Substitutions in an antibody Fv against a KEOPS Pcc1-like subunit

The target is a Pcc1-like subunit of the KEOPS complex from Euryarchaeota: MIKMDRKIKLKIYTPNKDIVYKALKMEIDSAPYKKTSTIFENNEDFLYLQISSKDLSALRGTFNSYMNWLKVIMENLDE

The starting Fv, with heavy (H:) and light (L:) chains each numbered sequentially and prefixed to distinguish their residues from the target's, is: VH: QVQLQESGPGLVAPSQSLSITCTVSGFSLDDSSVNWVRQPPGKGLEWLGMIMIYDIKAYNSALKSRLSISKDNSKSQVFLKMNSLHTDDTARYYCARRGGDRTDYWGQGTTLTVSS VL: DIVLTQSPASLSASVGETVTITCRASGNLFGVLAWYQQKQGKSPQLLVYSFDDLEDGVPSRFSGSGSGTQYSLKINSLQPEDFGSYYCQHEGLPPWTFGGGTKLEIK

Folding the sequences together gives this model.
Amino acid sequence: MIKMDRKIKLKIYTPNKDIVYKALKMEIDSAPYKKTSTIFENNEDFLYLQISSKDLSALRGTFNSYMNWLKVIMENLDE
Amino acid sequence: QVQLQESGPGLVAPSQSLSITCTVSGFSLDDSSVNWVRQPPGKGLEWLGMIMIYDIKAYNSALKSRLSISKDNSKSQVFLKMNSLHTDDTARYYCARRGGDRTDYWGQGTTLTVSS
Amino acid sequence: DIVLTQSPASLSASVGETVTITCRASGNLFGVLAWYQQKQGKSPQLLVYSFDDLEDGVPSRFSGSGSGTQYSLKINSLQPEDFGSYYCQHEGLPPWTFGGGTKLEIK
Repeated sequence: MIKMDRKIKLKIYTPNKDIVYKALKMEIDSAPYKKTSTIFENNEDFLYLQISSKDLSALRGTFNSYMNWLKVIMENLDE
Repeated sequence: QVQLQESGPGLVAPSQSLSITCTVSGFSLDDSSVNWVRQPPGKGLEWLGMIMIYDIKAYNSALKSRLSISKDNSKSQVFLKMNSLHTDDTARYYCARRGGDRTDYWGQGTTLTVSS
Repeated sequence: DIVLTQSPASLSASVGETVTITCRASGNLFGVLAWYQQKQGKSPQLLVYSFDDLEDGVPSRFSGSGSGTQYSLKINSLQPEDFGSYYCQHEGLPPWTFGGGTKLEIK
């Protein structure tokens, strides 16, 4: 069985782009996910998030973790 | 050198409000999160909530309706407010820094007694 | 909310023994778990973060292990200073929760 890197790539559009970037980046940089690699960039029009792994279960778990953090951050900002 | 110090009223009557201040030094509230944790006498640790940069907050689900966390970055202070106190809220209250990937520094804690 | 179940709740052991404390989670933690030591009358102190990374200054006789929903703290060759209470905590998505604690007593 050949295991290949699987990737999730996401563009995030938010009126609070810089704040969302800084807050989520703090959690991404803190995350101990040893089987995944993450790219997170603050582009002019959107935030770019890429998660890569050879382990599908790890990929799903890391993605879910980041989406949960994003939910917390955005809920705080929409108030 | 990172330090956190809690200060509070010590004794409060039931139904009143609690306000505890966490004064920090050796790090910036602009790039670290602060947690609040309590421990009733002889019991375990209970997470109360946290505050992040830009006042992003999360709270213990069971206590959310009674809790408010805020901070003043210019004074290096974080505040815990809890309304409608019960005797069950008697505990030692801690603030703790989350720096990077771990909660690495804790204050000494301050004791709150809720008693008639 | 993630529930952490620690076992045993209390443990008696002699100096020089090896002990293991476990922490079971109601959902996958993805390794975002810490262990704290608390000596009587003192604040908690971080021992292990990210399930198996030792905090600076913690003796190598402490080790963490686990994955998914099952994690352990092992203390080899107990010393007199190791007696106290131990807590696991997850630091994933808030709300964060602690295990119920394990009290380690001298036999």

All structures and binding outcomes here are computational predictions, and none comes from an experiment.

The first mutant, L:D52Y/L:D53N, replaces two CDR-L2 aspartates. L:D52 forms a salt bridge with the target's K34, which L:D53 only grazes. The pair is predicted to be harmless, with no gain, and the starting design remains the running best. Neither new residue holds a contact, suggesting that the salt bridge contributes little.

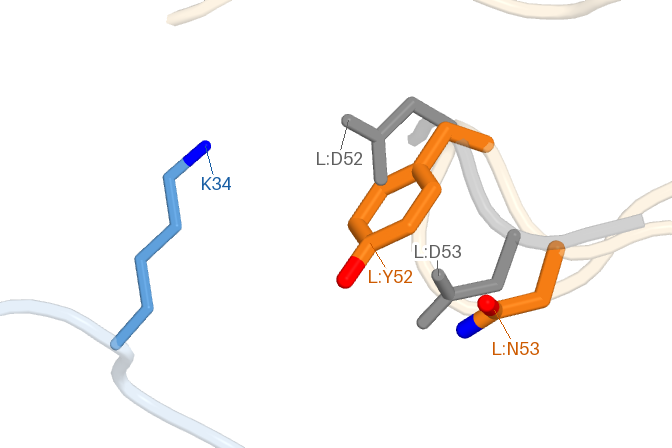
L:D52Y/L:D53N near K34, with old side chains in gray, new ones in orange and target residues in blue. Dashes in these pictures mark polar contacts in a single prediction; the discussion ignores those that don't recur across predictions.

In CDR-L3, L:G92Y puts a ring on a glycine that just brushes W69. The substitution is computed to be strongly favorable and enters the running best. The tyrosine lies against Y33, G61 and S65 and hydrogen-bonds to the G61 backbone. Because G61 has no side chain, it probably leaves room on the helix for a ring and exposes the backbone to a hydroxyl.

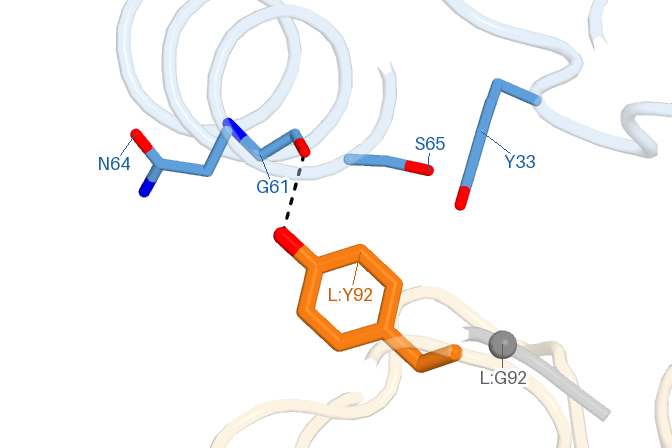
L:G92Y with target residues Y33, G61, N64 and S65.

H:A58G removes a CDR-H2 methyl group that lightly touches V72. This is predicted to be very harmful. The glycine makes no lasting contact, and L:P94 loses its packing against W69. So slight a contact hardly explains the cost; added backbone flexibility may contribute.

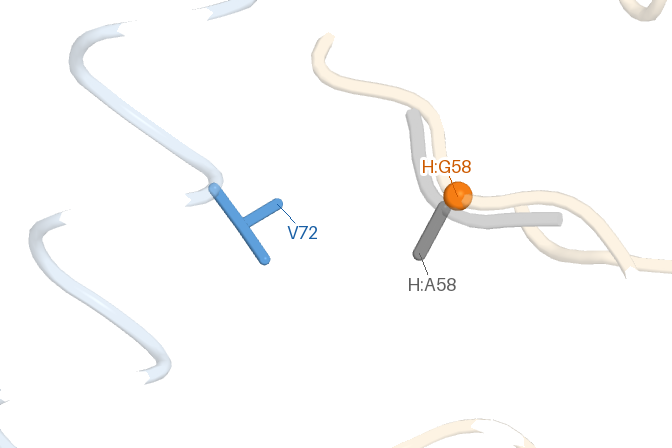
H:A58G with target residue V72.

L:Y92Q exchanges the tyrosine over Y33, G61 and S65 for a flexible amide. The result is computed to be strongly unfavorable. Glutamine makes only a backbone hydrogen bond with N68, while L:F30 loses Y33 and L:P94 shifts from W69 to V72. H:M52 gains M26, but this apparently cannot replace the surface the ring covered.

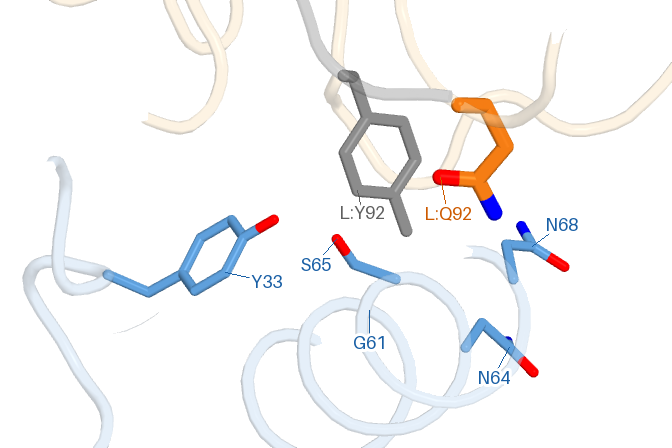
L:Y92Q with target residues Y33, G61, S65 and N68.

L:Y92L/L:L93Y moves the tyrosine one place along, replacing both the ring at G61 and the leucine that rests on N68. The prediction is that this is very harmful. L:L92 keeps Y33 and S65 and forms a backbone hydrogen bond with W69, while L:Y93 meets S65, N68 and W69. H:M52 trades E27 for A23. Neither new residue reaches G61, a plausible cause, though their effects cannot be separated.

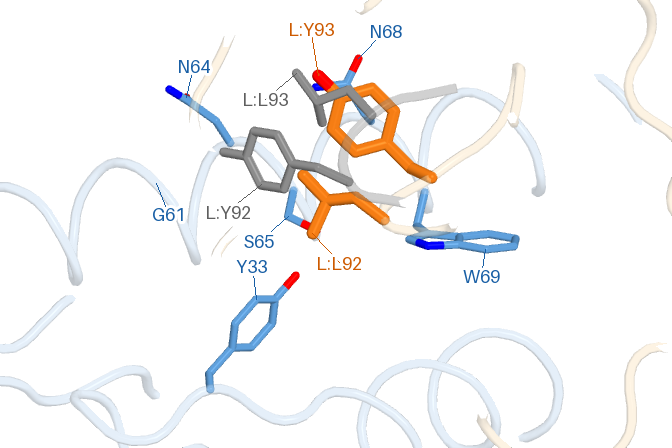
L:Y92L/L:L93Y with target residues Y33, G61, S65, N68 and W69.

In CDR-H2, H:Y54D replaces a ring lying against I19 and K22. It is computed to be highly unfavorable, even though the aspartate still touches I19 and gains a salt bridge with K22. This patch seems to prefer broad cover of the isoleucine and the lysine's hydrocarbon stem to an ion pair that must compete with water.

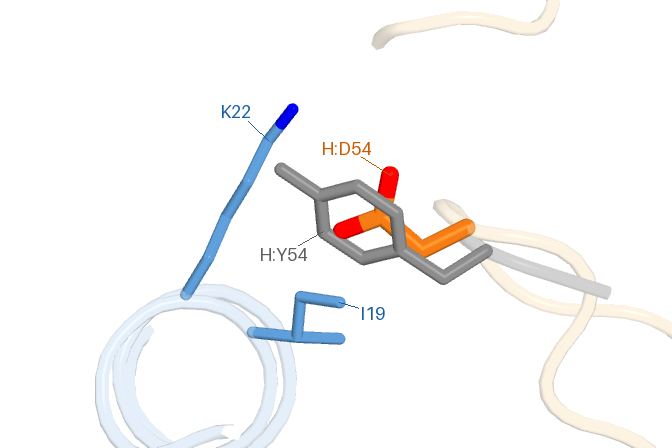
H:Y54D with target residues I19 and K22.

H:D31P/L:Y92I alters a CDR-H1 aspartate at the fringe of M26 together with the tyrosine over Y33, G61 and S65. Together they are predicted to be very harmful. The proline settles against M26 and H:M52 gains A23, but the isoleucine retains only S65. Losing the ring is a likely cause, although the proline may share the cost.

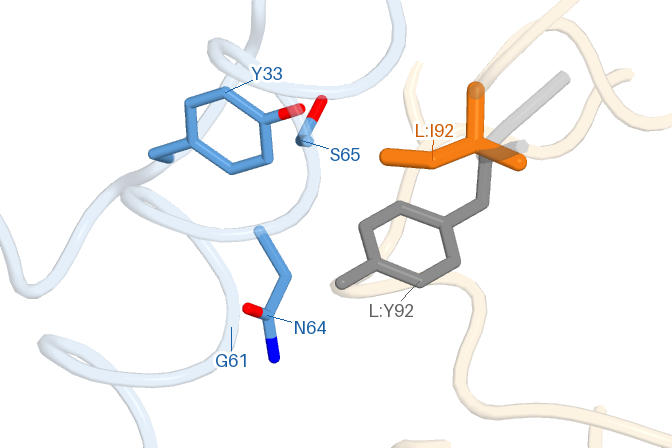
L:Y92I with target residues Y33, G61, N64 and S65.

H:S32R/L:L93W enlarges a CDR-H1 serine that skims M26 and the leucine beside N68. This mutant is computed to be strongly unfavorable. The arginine stays marginal, while the tryptophan spreads over N64, S65 and N68. Elsewhere, H:G100 loses its backbone hydrogen bond with S30, and L:F30 loses Y33. Either bulky residue may be disturbing the fit.

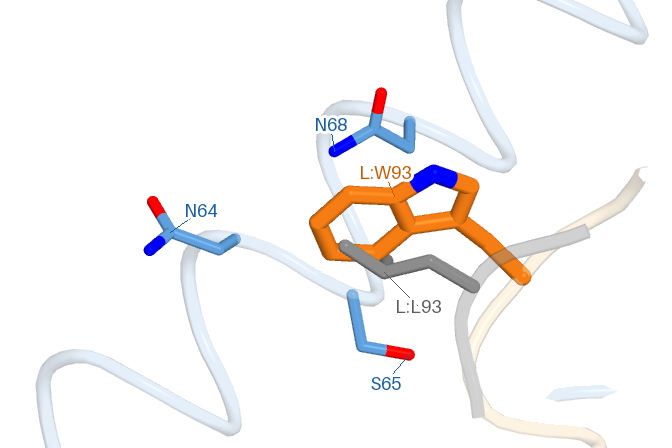
L:L93W with target residues N64, S65 and N68.

H:M52L/L:V32Y changes a CDR-H2 methionine touching E27 and W69 and a CDR-L1 valine touching P32 and Y33. The combination is predicted to be harmful. The leucine keeps only W69, and the tyrosine meets A31 and P32. L:Y92 loses Y33 and L:P94 loses W69. The new ring may crowd the target's loop, but neither substitution is tested alone.

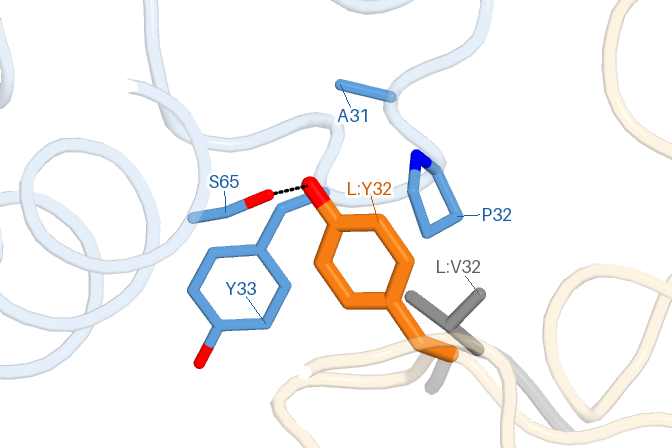
L:V32Y with target residues A31, P32, Y33 and S65.

Also in CDR-L1, L:F30I replaces a phenylalanine set against Y33 and G61. The computed effect is unfavorable. Isoleucine keeps both partners, L:N28 gains a hydrogen bond to S57, and L:S50 and L:F51 engage K34. These contacts do not explain the decline; perhaps a flat ring fits here more closely than a branched chain.

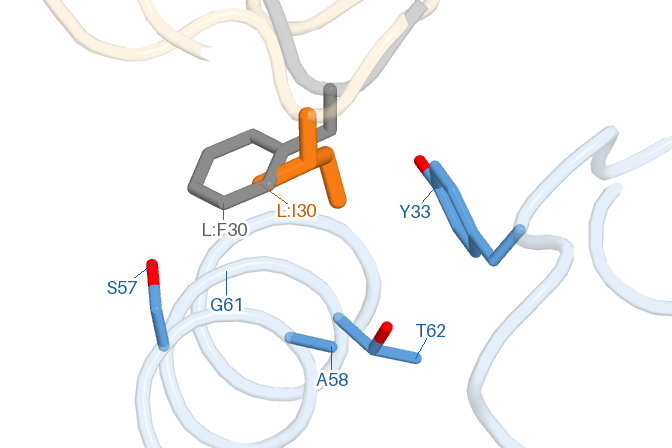
L:F30I with target residues Y33, S57 and G61.

L:L93I swaps the leucine on N68 for its isomer. It is predicted to be harmless but no improvement, and is not kept. Isoleucine reaches N64 and S65 as well as N68, so extra contact with this polar stretch appears to add little.

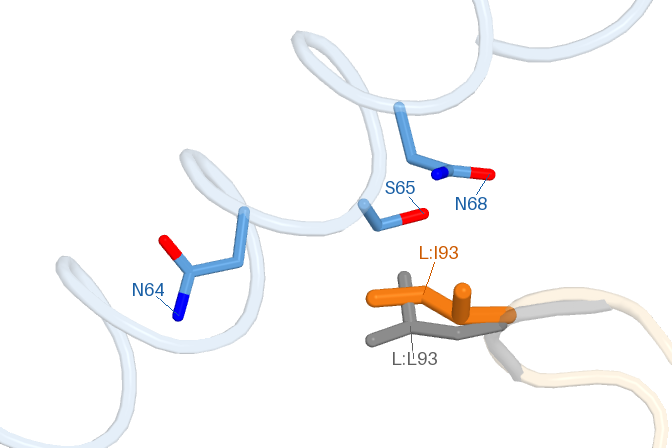
L:L93I with target residues N64, S65 and N68.

L:V32I/L:Y92N changes two residues that share Y33, the valine also touching P32 and the tyrosine G61 and S65. The outcome is computed to be highly unfavorable. The isoleucine only grazes Y33 and S65, the asparagine hydrogen-bonds to N68, and H:G100 loses its bond with S30. Both positions give up their packing around Y33, which probably outweighs the new bond.

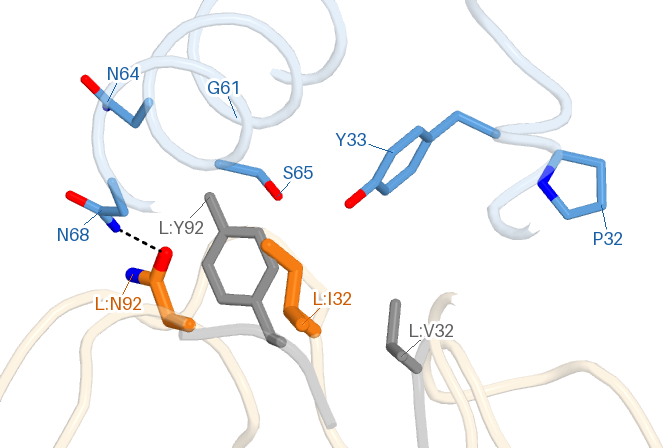
L:V32I/L:Y92N with target residues P32, Y33, G61, S65 and N68.

H:M52I/H:D101N replaces the methionine against E27 and W69 and a CDR-H3 aspartate now only just touching S30. The pair is predicted to be helpful, and both join the running best. The contacts do not show why: the isoleucine merely brushes W69, the asparagine skims S30 and P32, H:G100 loses its bond with S30, and L:P94 loses W69. Removing a negative charge on a face that bears E27 might help, but neither substitution can be credited alone.

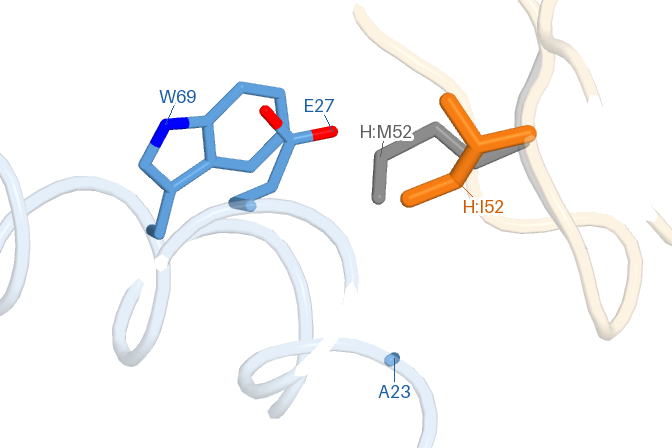
H:M52I with target residues A23, E27 and W69.

In CDR-L3, L:P94I replaces a proline left with only a faint contact to N68. This is computed to be favorable and is carried into the running best. Isoleucine nestles against W69 and V72 and makes a backbone hydrogen bond with N68, although L:D53 loses a salt bridge with K34. The gain plausibly comes from covering nonpolar surface and from the backbone NH that proline lacks.

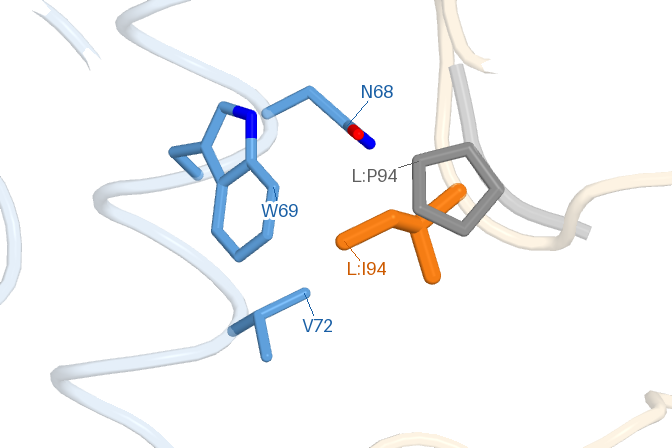
L:P94I with target residues N68, W69 and V72.

H:D55Y places a ring at a CDR-H2 position that scarcely meets N76. The predicted effect is neutral, and the running best stands. The tyrosine is equally peripheral, so it probably has little to bury.

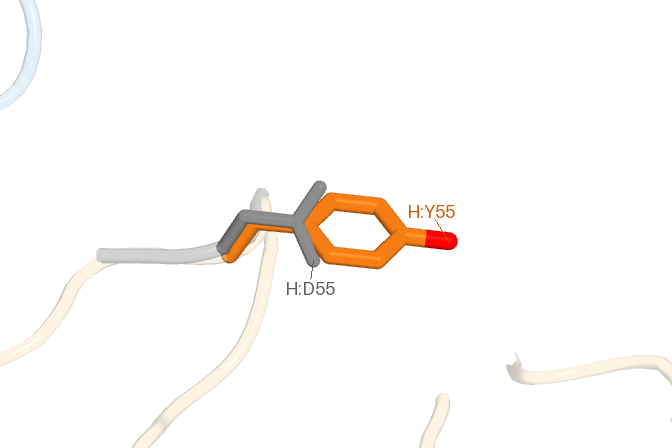
H:D55Y, with no target residue close enough to be drawn.

The best design overall carries H:M52I/H:D101N/L:G92Y/L:P94I. It is predicted to bind far better than the starting Fv, and its interface is modelled with confidence.

Its sequence is: VH: QVQLQESGPGLVAPSQSLSITCTVSGFSLDDSSVNWVRQPPGKGLEWLGMIIIYDIKAYNSALKSRLSISKDNSKSQVFLKMNSLHTDDTARYYCARRGGNRTDYWGQGTTLTVSS VL: DIVLTQSPASLSASVGETVTITCRASGNLFGVLAWYQQKQGKSPQLLVYSFDDLEDGVPSRFSGSGSGTQYSLKINSLQPEDFGSYYCQHEYLIPWTFGGGTKLEIK

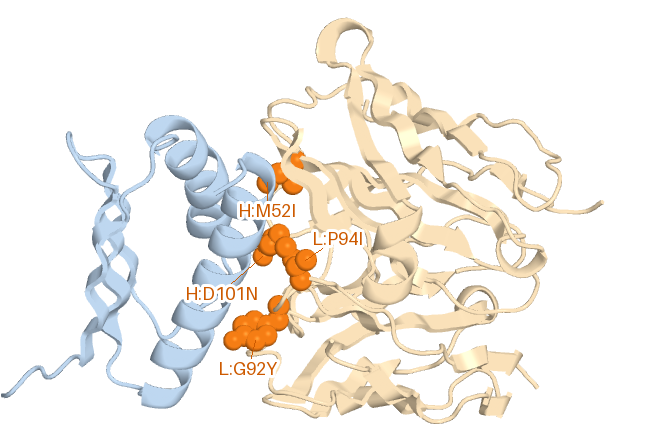
The final complex, with the target in pale blue, the binder in pale orange and side chains that differ from the start as orange spheres.

Against this target, the predictions favor aromatic rings at two patches. Around Y33, G61 and S65, they favor tyrosine at L:92, with its hydrogen bond to the G61 backbone, and phenylalanine at L:30. Over I19 and K22, they favor tyrosine at H:54. At W69 and V72, they prefer a branched nonpolar residue at L:94 to proline. Alanine is preferred to glycine at H:58, leucine and isoleucine serve about equally at L:93, and H:I52 and H:N101 are supported only as a pair.

The modelled interface also includes H:M50 and L:W96 on W69, H:I53 on K22, A23 and M26, H:I56 on I73 and N76, a backbone hydrogen bond from H:K57 to N76, and a salt bridge from H:R98 to E27, none of them tested by substitution. The salt bridge from L:D52 to K34 appears dispensable.

The predictions argue against trading the rings at L:92, L:30 and H:54 for the smaller or more polar residues tried, even when a hydrogen bond or salt bridge appears in return. Larger residues at L:32 and L:93 call for caution, though they occur only in double mutants, and added bulk at the rim, as at H:55, brings no computed gain.